The target was 4-hydroxy-tetrahydrodipicolinate synthase from Ruminococcus sp., possibly a single domain of it, with the sequence: MGGKGVISVLSNVVPRKTAEICRRFFAGDFAGSRRLQYELLPLVGALFSEVNPIPVKAGMAKLGFCENYLRLPLVPMDEQKAEVLYDLMRKQGCFEGVQV

The starting design was an 80-residue minibinder with the sequence: SSAKEKERELWNFLQLYGGPLLLATVAAEARRQGKSSLSRKEQKRAFTRFLRRKARKYLPGLSEKERERFVRRVLRKFFN

This is the structural model for those sequences.
Amino acid sequence: MGGKGVISVLSNVVPRKTAEICRRFFAGDFAGSRRLQYELLPLVGALFSEVNPIPVKAGMAKLGFCENYLRLPLVPMDEQKAEVLYDLMRKQGCFEGVQV
Amino acid sequence: SSAKEKERELWNFLQLYGGPLLLATVAAEARRQGKSSLSRKEQKRAFTRFLRRKARKYLPGLSEKERERFVRRVLRKFFN
């Protein structure tokens, strides 16, 4: 997937932390930006574990923004990979403010 | 660090975080113009201005031609 897939993924799943990473970088707080970037590495890996938009669709559906449906020939994310993604999203607080 | 090292660091950062920055730049520009959205040409112009500002601030060791080449390289990743 090209850079356009990367453009939307982080903004959709972790918008606050992504904005903070960028703010710190351009404010000259490179160590603080890098610390947050490092915290996101496992989640970034899970979001790119299948071709875009399969993982981001699964993540957005879990957050309640859409159905986890893709037009053929694409299929929904592998269930085991999706559970890893959801766990990593929980660790990042992606469900903060989402009602049960 | 050297001018080349700084260029590589900014390039690597933009490969992952350039998308969020593009979206934020476009949203701010649309708001300034009183529009709900920008055309693709308008988005490219707004992001080009953003990238030129950042290249001047963070890559002062490059010539103006080198900074413009860097900006064009980044733009190719997002507007092809």

The site was a helical, largely nonpolar surface of the target, running from I7 past T18, I21 and C22 to the aromatic pair F25 and F26, with Q37 alongside. The binder's first helix lay against it through L10, F13, L16, Y17, P20, L21 and L23, while F50, K54 and Y58 on its second helix gathered around target F26. All structures and binding effects described here were inferred by computation, not observed in experiments.

Round 1 tested Y17H in the first helix, where the tyrosine had rested against target L10, T18, I21, C22 and Q37. The predicted effect of Y17H on binding was strongly negative. The variant could not be placed reliably on the target, and the starting design remained the incumbent. Histidine is smaller and more polar than tyrosine, and probably could not cover the same broad patch.

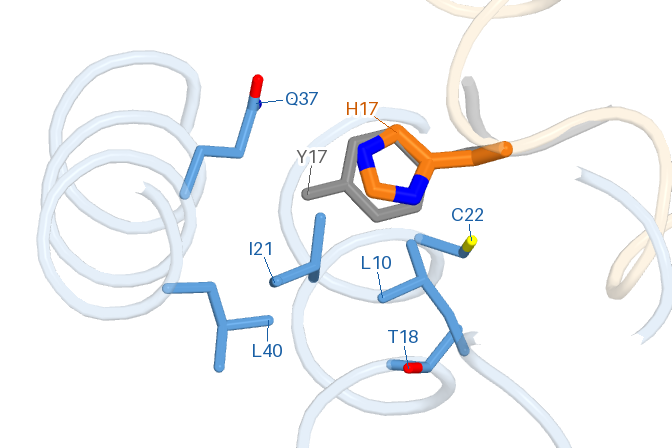
Y17H is overlaid on the earlier design's pose near target L10, T18, I21, C22 and Q37, with the old side chain gray, the new one orange and target residues blue. The close-ups each come from a single predicted structure, whose polar contacts are dashed; the description keeps to bonds found in a majority of the models.

Round 2 made the substitution L10V in the binder's first helix, at a leucine that had touched target F25 and F26. Following L10V, the binder was expected to bind more weakly, and the change was dropped. No dependable binding arrangement emerged. Valine's shorter reach may have left the two rings poorly covered, and its branching near the backbone also suits a helix less well.

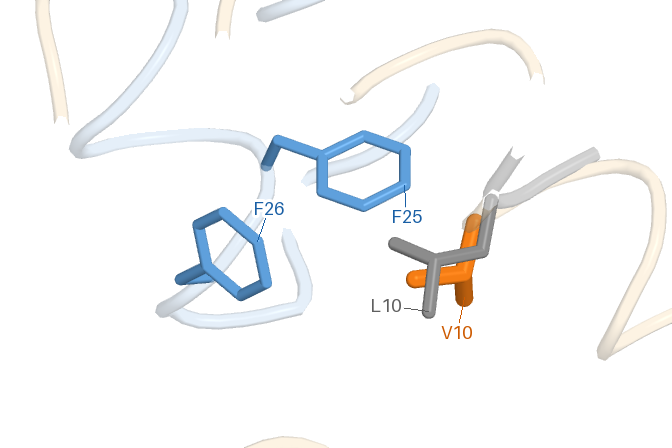
L10V is shown beside target F25 and F26.

Round 3 returned to the binder tyrosine that contacted target L10, T18, I21, C22 and Q37, this time with Y17L. The Y17L variant was predicted to bind the target far worse than the incumbent and was set aside. Its placement was uncertain. Since leucine is nonpolar, the result suggested that hydrophobicity alone was insufficient here, and that the broad face of a large ring mattered.

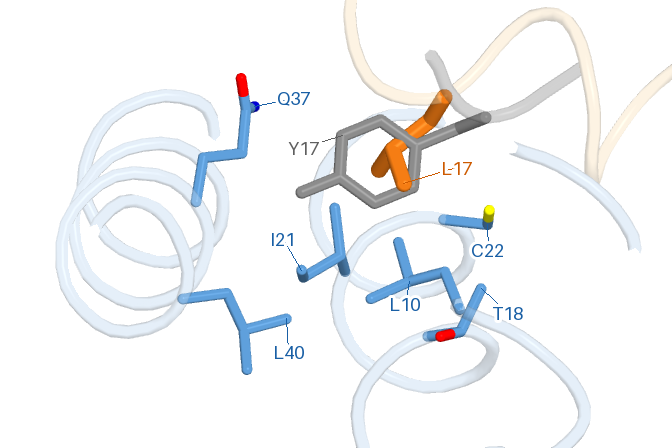
Y17L is shown among target L10, T18, I21, C22, Q37 and L40.

Round 4 combined F13W and G19Y in the first helix. Binder F13 had nestled among target I21, C22, F25, F26 and Q37, whereas G19 had only grazed target I7. In our computational screen, the pair was predicted to weaken binding severely, and neither was kept. There was no trustworthy complex to inspect. Both substitutions added bulk, so crowding was plausible, but this round could not assign it to either.

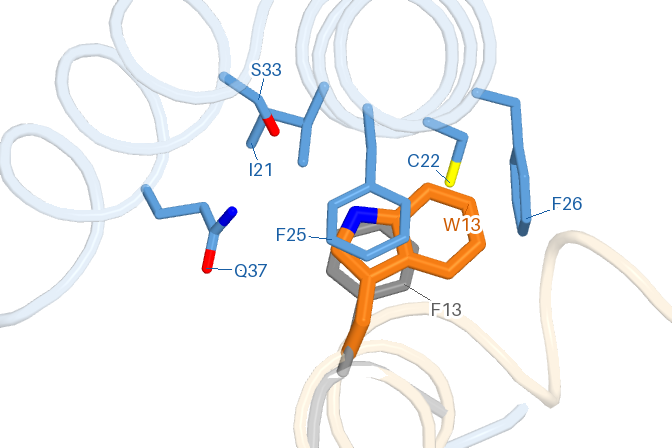
F13W is superimposed on the earlier design's pose, with target I21, C22, F25, F26, S33 and Q37.

Round 5 paired Q15L with L23R, again in the first helix. Binder Q15 had made no lasting contact, and L23 had leaned on target I7. With both in place, the target was modelled as being engaged about as well as by the incumbent, which stayed. L15 found no steady partner, while R23 lay against target S8 and hydrogen-bonded to its backbone, its side chain and target S11. The binder shifted, bringing its P20 onto target S11 but separating its L10 from target F25 and its F13 from target Q37. The gains and losses may have cancelled.

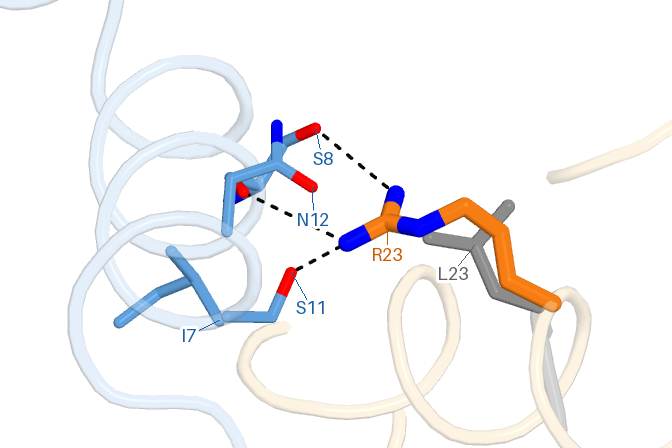
L23R is shown with target I7, S8, S11 and N12.

Round 6 introduced G19D at the binder glycine that had brushed target I7. Applied to the incumbent, G19D was computed to disfavor binding and was not retained. The variant had no well-defined position on the target. There may have been little room for a side chain, or a cost to putting a charge beside isoleucine.

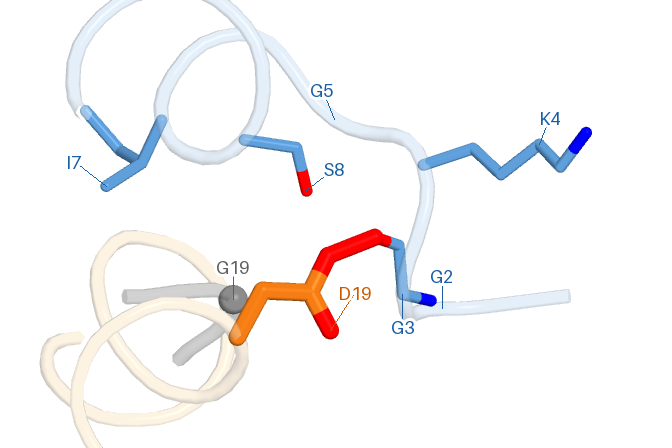
G19D is shown near target G2, G3, K4, G5, I7 and S8.

Round 7 moved to the second helix with Y58L. The tyrosine had rested on target F26 and hydrogen-bonded to its backbone. The predicted effect of Y58L on binding was positive, and the variant became the incumbent. L58 gave up the hydrogen bond but contacted target F25, F26 and F30, suggesting that a wholly nonpolar side chain suited this aromatic cluster better than one bearing a hydroxyl.

The binder also settled differently. Its E9 gained contacts with target F25 and F30 and a salt bridge to target R34. Meanwhile, binder L10 left target F26, binder F13 left target Q37, and binder P20 left target T18. Some of the benefit may have come from this repositioning.

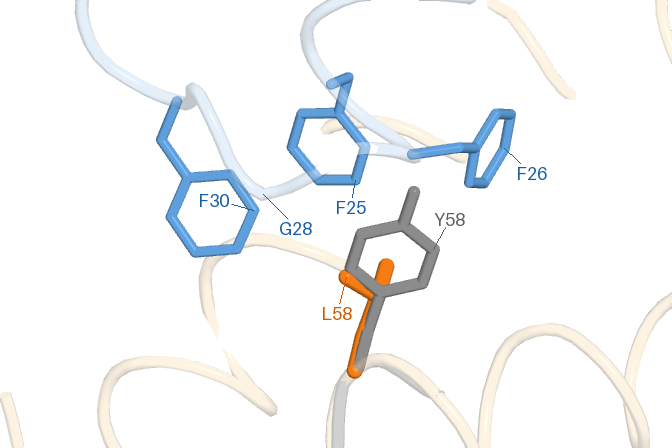
Y58L is shown with the old binder overlaid on the new pose, beside target F25, F26, G28 and F30.

Round 8 tested F13W alone. In the incumbent, this phenylalanine had contacted target I21, C22, F25 and F26. Following F13W, the binder was predicted to bind much more weakly, so F13 stayed. No reliable placement was found. The larger indole probably did not fit a space that accommodated a phenyl ring, which could also have been enough to explain round 4.

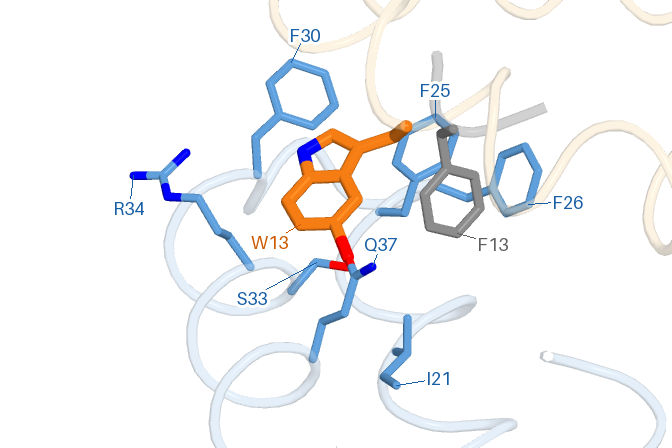
F13W is shown among target I21, F25, F26, F30, S33, R34 and Q37.

Round 9 combined F50I and L58F in the second helix. Binder F50 had touched target F26, and L58 had touched target F25, F26 and F30. The double variant was expected to bind the target worse and was not carried forward. I50 made no steady contact, while F58 reached only target F25 and F30. Binder L10 regained target F26 and binder P20 regained target T18. However, binder E9 lost target F30, binder Y17 lost target I7, and binder K57 lost a hydrogen bond to the target F26 backbone. A looser hold of the second helix on F26 was a plausible cause, though the substitutions were not separated here.

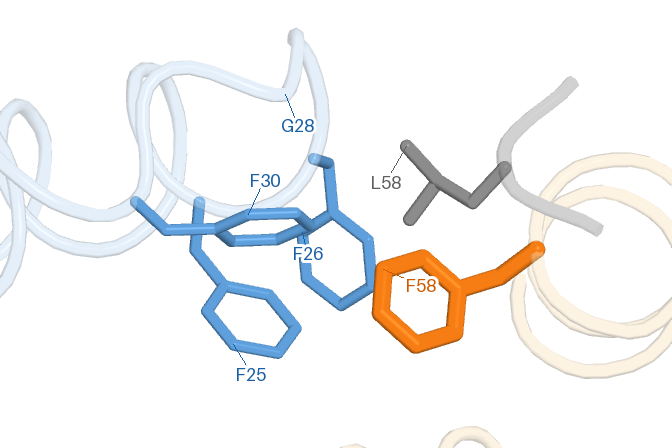
L58F is shown beside target F25, F26, G28 and F30.

Round 10 tried Y17W, where the binder's tyrosine now lay against target I7, T18, I21, C22 and Q37. In our computational screen, Y17W was predicted to leave binding essentially unchanged, and tyrosine was retained. W17 preserved those contacts and hydrogen-bonded to target Q37, while binder L16 picked up target I7. Taken with histidine and leucine, this suggested that position 17 needed a large aromatic side chain, with either tyrosine or tryptophan sufficient.

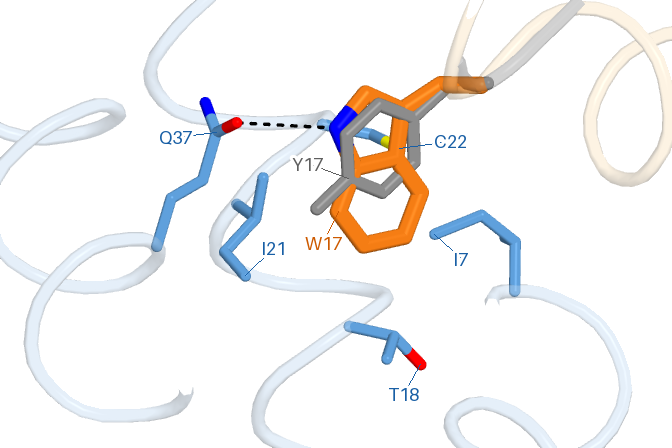
Y17W is shown among target I7, T18, I21, C22 and Q37.

Round 11 brought P20F and L23R into the first helix. In the incumbent, P20 had touched target I7, and L23 had no consistent partner. With both in place, the target was modelled as being engaged better, and this variant became the incumbent. F20 spread across target S11, T18, A19 and C22, and R23 hydrogen-bonded to target S11, although binder E9 lost its packing against target F25 and F30. Replacing proline may have both covered more surface and relieved strain in the helix. Arginine had brought no net gain in round 5, but its partner substitution and background differed, so the credit stayed with the pair.

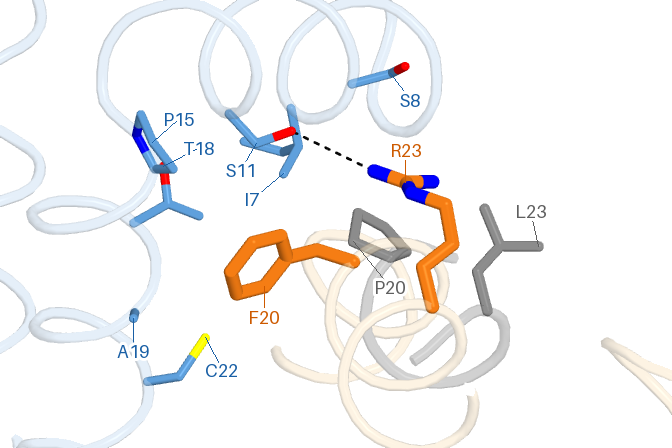
P20F and L23R are shown with target I7, S8, S11, P15, T18, A19 and C22.

Round 12 tested A3S near the start of the first helix, where alanine had made no sustained target contact. Applied to the incumbent, A3S was computed to be roughly neutral for binding and was not adopted. Serine found no partner either, as expected for a position away from the interface.

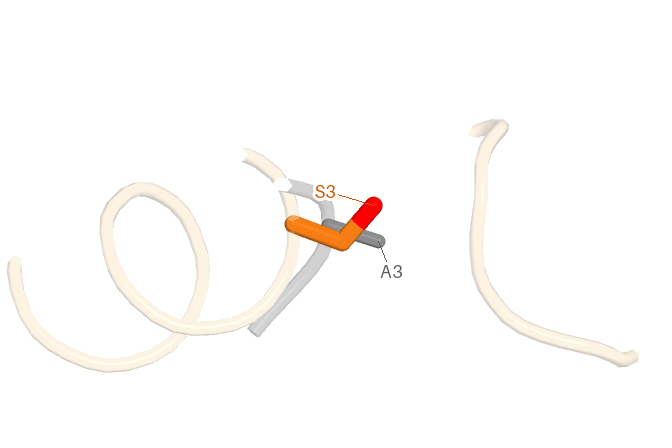
A3S is shown with no target residue close enough to be drawn.

Round 13 tested L58F alone, at a leucine then contacting target F25 and F26. The predicted effect of L58F on binding was about neutral, and leucine stayed. F58 touched target F25 and F30, binder L10 switched from target F25 to F26, and binder F13 lost target F26. Either nonpolar side chain therefore seemed acceptable at position 58. This pointed to F50I as the likelier liability in round 9, although the background had since changed.

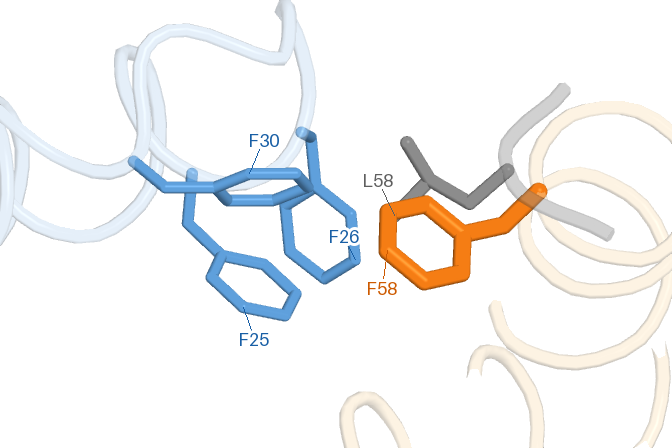
L58F is shown next to target F25, F26 and F30.

Round 14 combined L14K and R23I in the first helix. Binder L14 had only skimmed target F26, while R23 had hydrogen-bonded to target S11. Following these substitutions, the binder was expected to bind far more weakly, and both were discarded. No convincing complex was obtained. Lysine may have put a charge too near the nonpolar interface, and isoleucine's side chain cannot form a hydrogen bond, but their shares of the loss were unknown.

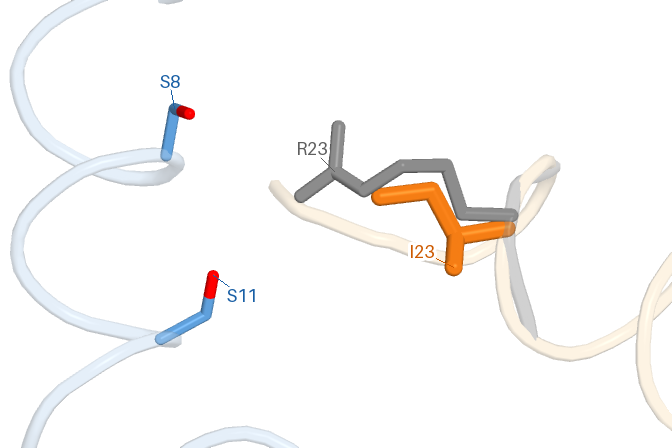
R23I is overlaid on the earlier design's pose, near target S8 and S11.

Round 15 made K54I and K57A in the second helix. Binder K54 had lain against target F26, and K57 had lightly touched target F26 and A27. The double variant was predicted to bind the target worse, so both lysines stayed. I54 still contacted target F26, whereas A57 had no lasting contact. Long, flexible side chains may have suited this edge better, but the small change in contacts did not clearly explain the result.

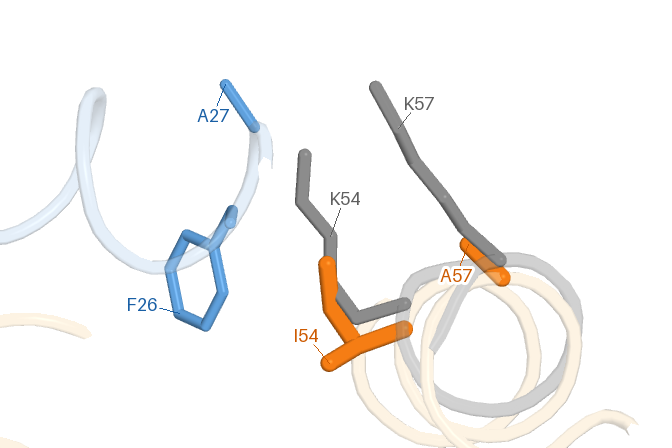
K54I and K57A are shown beside target F26 and A27.

Round 16 tested A24R in the first helix, where alanine had no regular contact with the target. In our computational screen, A24R was predicted to strengthen binding greatly, and the variant became the incumbent. R24 made only glancing contact with target A19, too little to explain so large a gain.

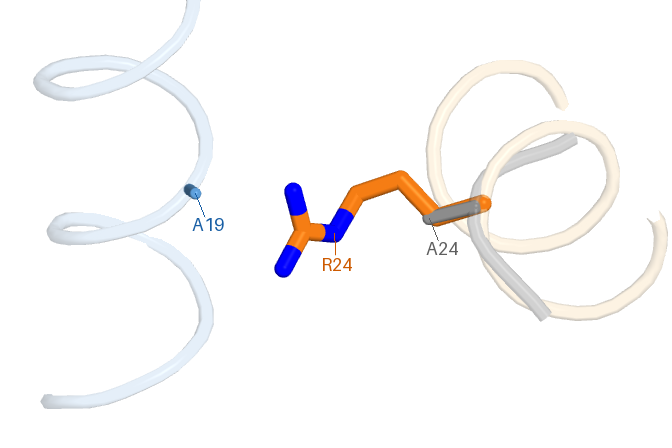
A24R is shown near target A19.

The best design overall carried Y58L, P20F, L23R and A24R. It was predicted to bind far better than the starting design, and its interface was modelled with confidence. Its sequence was: SSAKEKERELWNFLQLYGGFLLRRTVAAEARRQGKSSLSRKEQKRAFTRFLRRKARKLLPGLSEKERERFVRRVLRKFFN

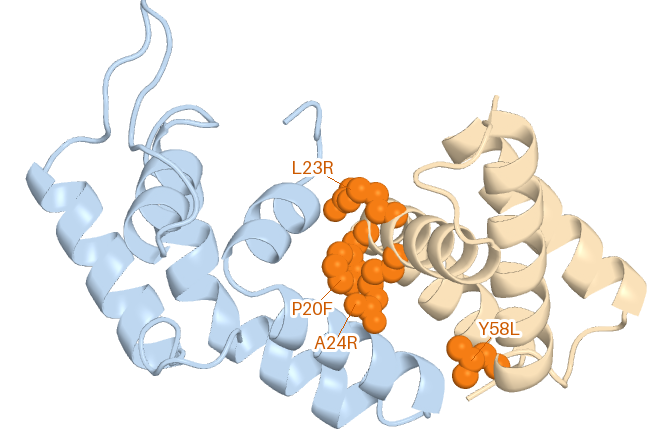
The whole final complex is shown with the target pale blue, the binder pale orange and the side chains that differ from the start as orange spheres.

The predictions favored a binder that laid an aromatic, nonpolar helix face along the target from I7 to F26. On that helix they preferred leucine to valine at position 10, against target F25, and phenylalanine at 13, among target I21, C22, F25 and F26. Position 17 called for tyrosine or tryptophan, and in the best design its tyrosine also hydrogen-bonded to target Q37. Binder L21 contacted target C22 and F26 but was never varied. Binder F20 and R23 were favored together, with only F20 among the final steady contacts, and arginine at 24 was strongly favored for reasons that remained unclear.

On the second helix, the predictions favored surrounding target F26 with F50, K54, a backbone hydrogen bond from K57, and leucine at 58, where phenylalanine was also tolerated. They argued against histidine or leucine at binder position 17, tryptophan at 13 and aspartate at 19, and against the pairs F50I with L58F, L14K with R23I, and K54I with K57A. Across the site, they favored well-fitted nonpolar coverage more consistently than added hydrogen bonds.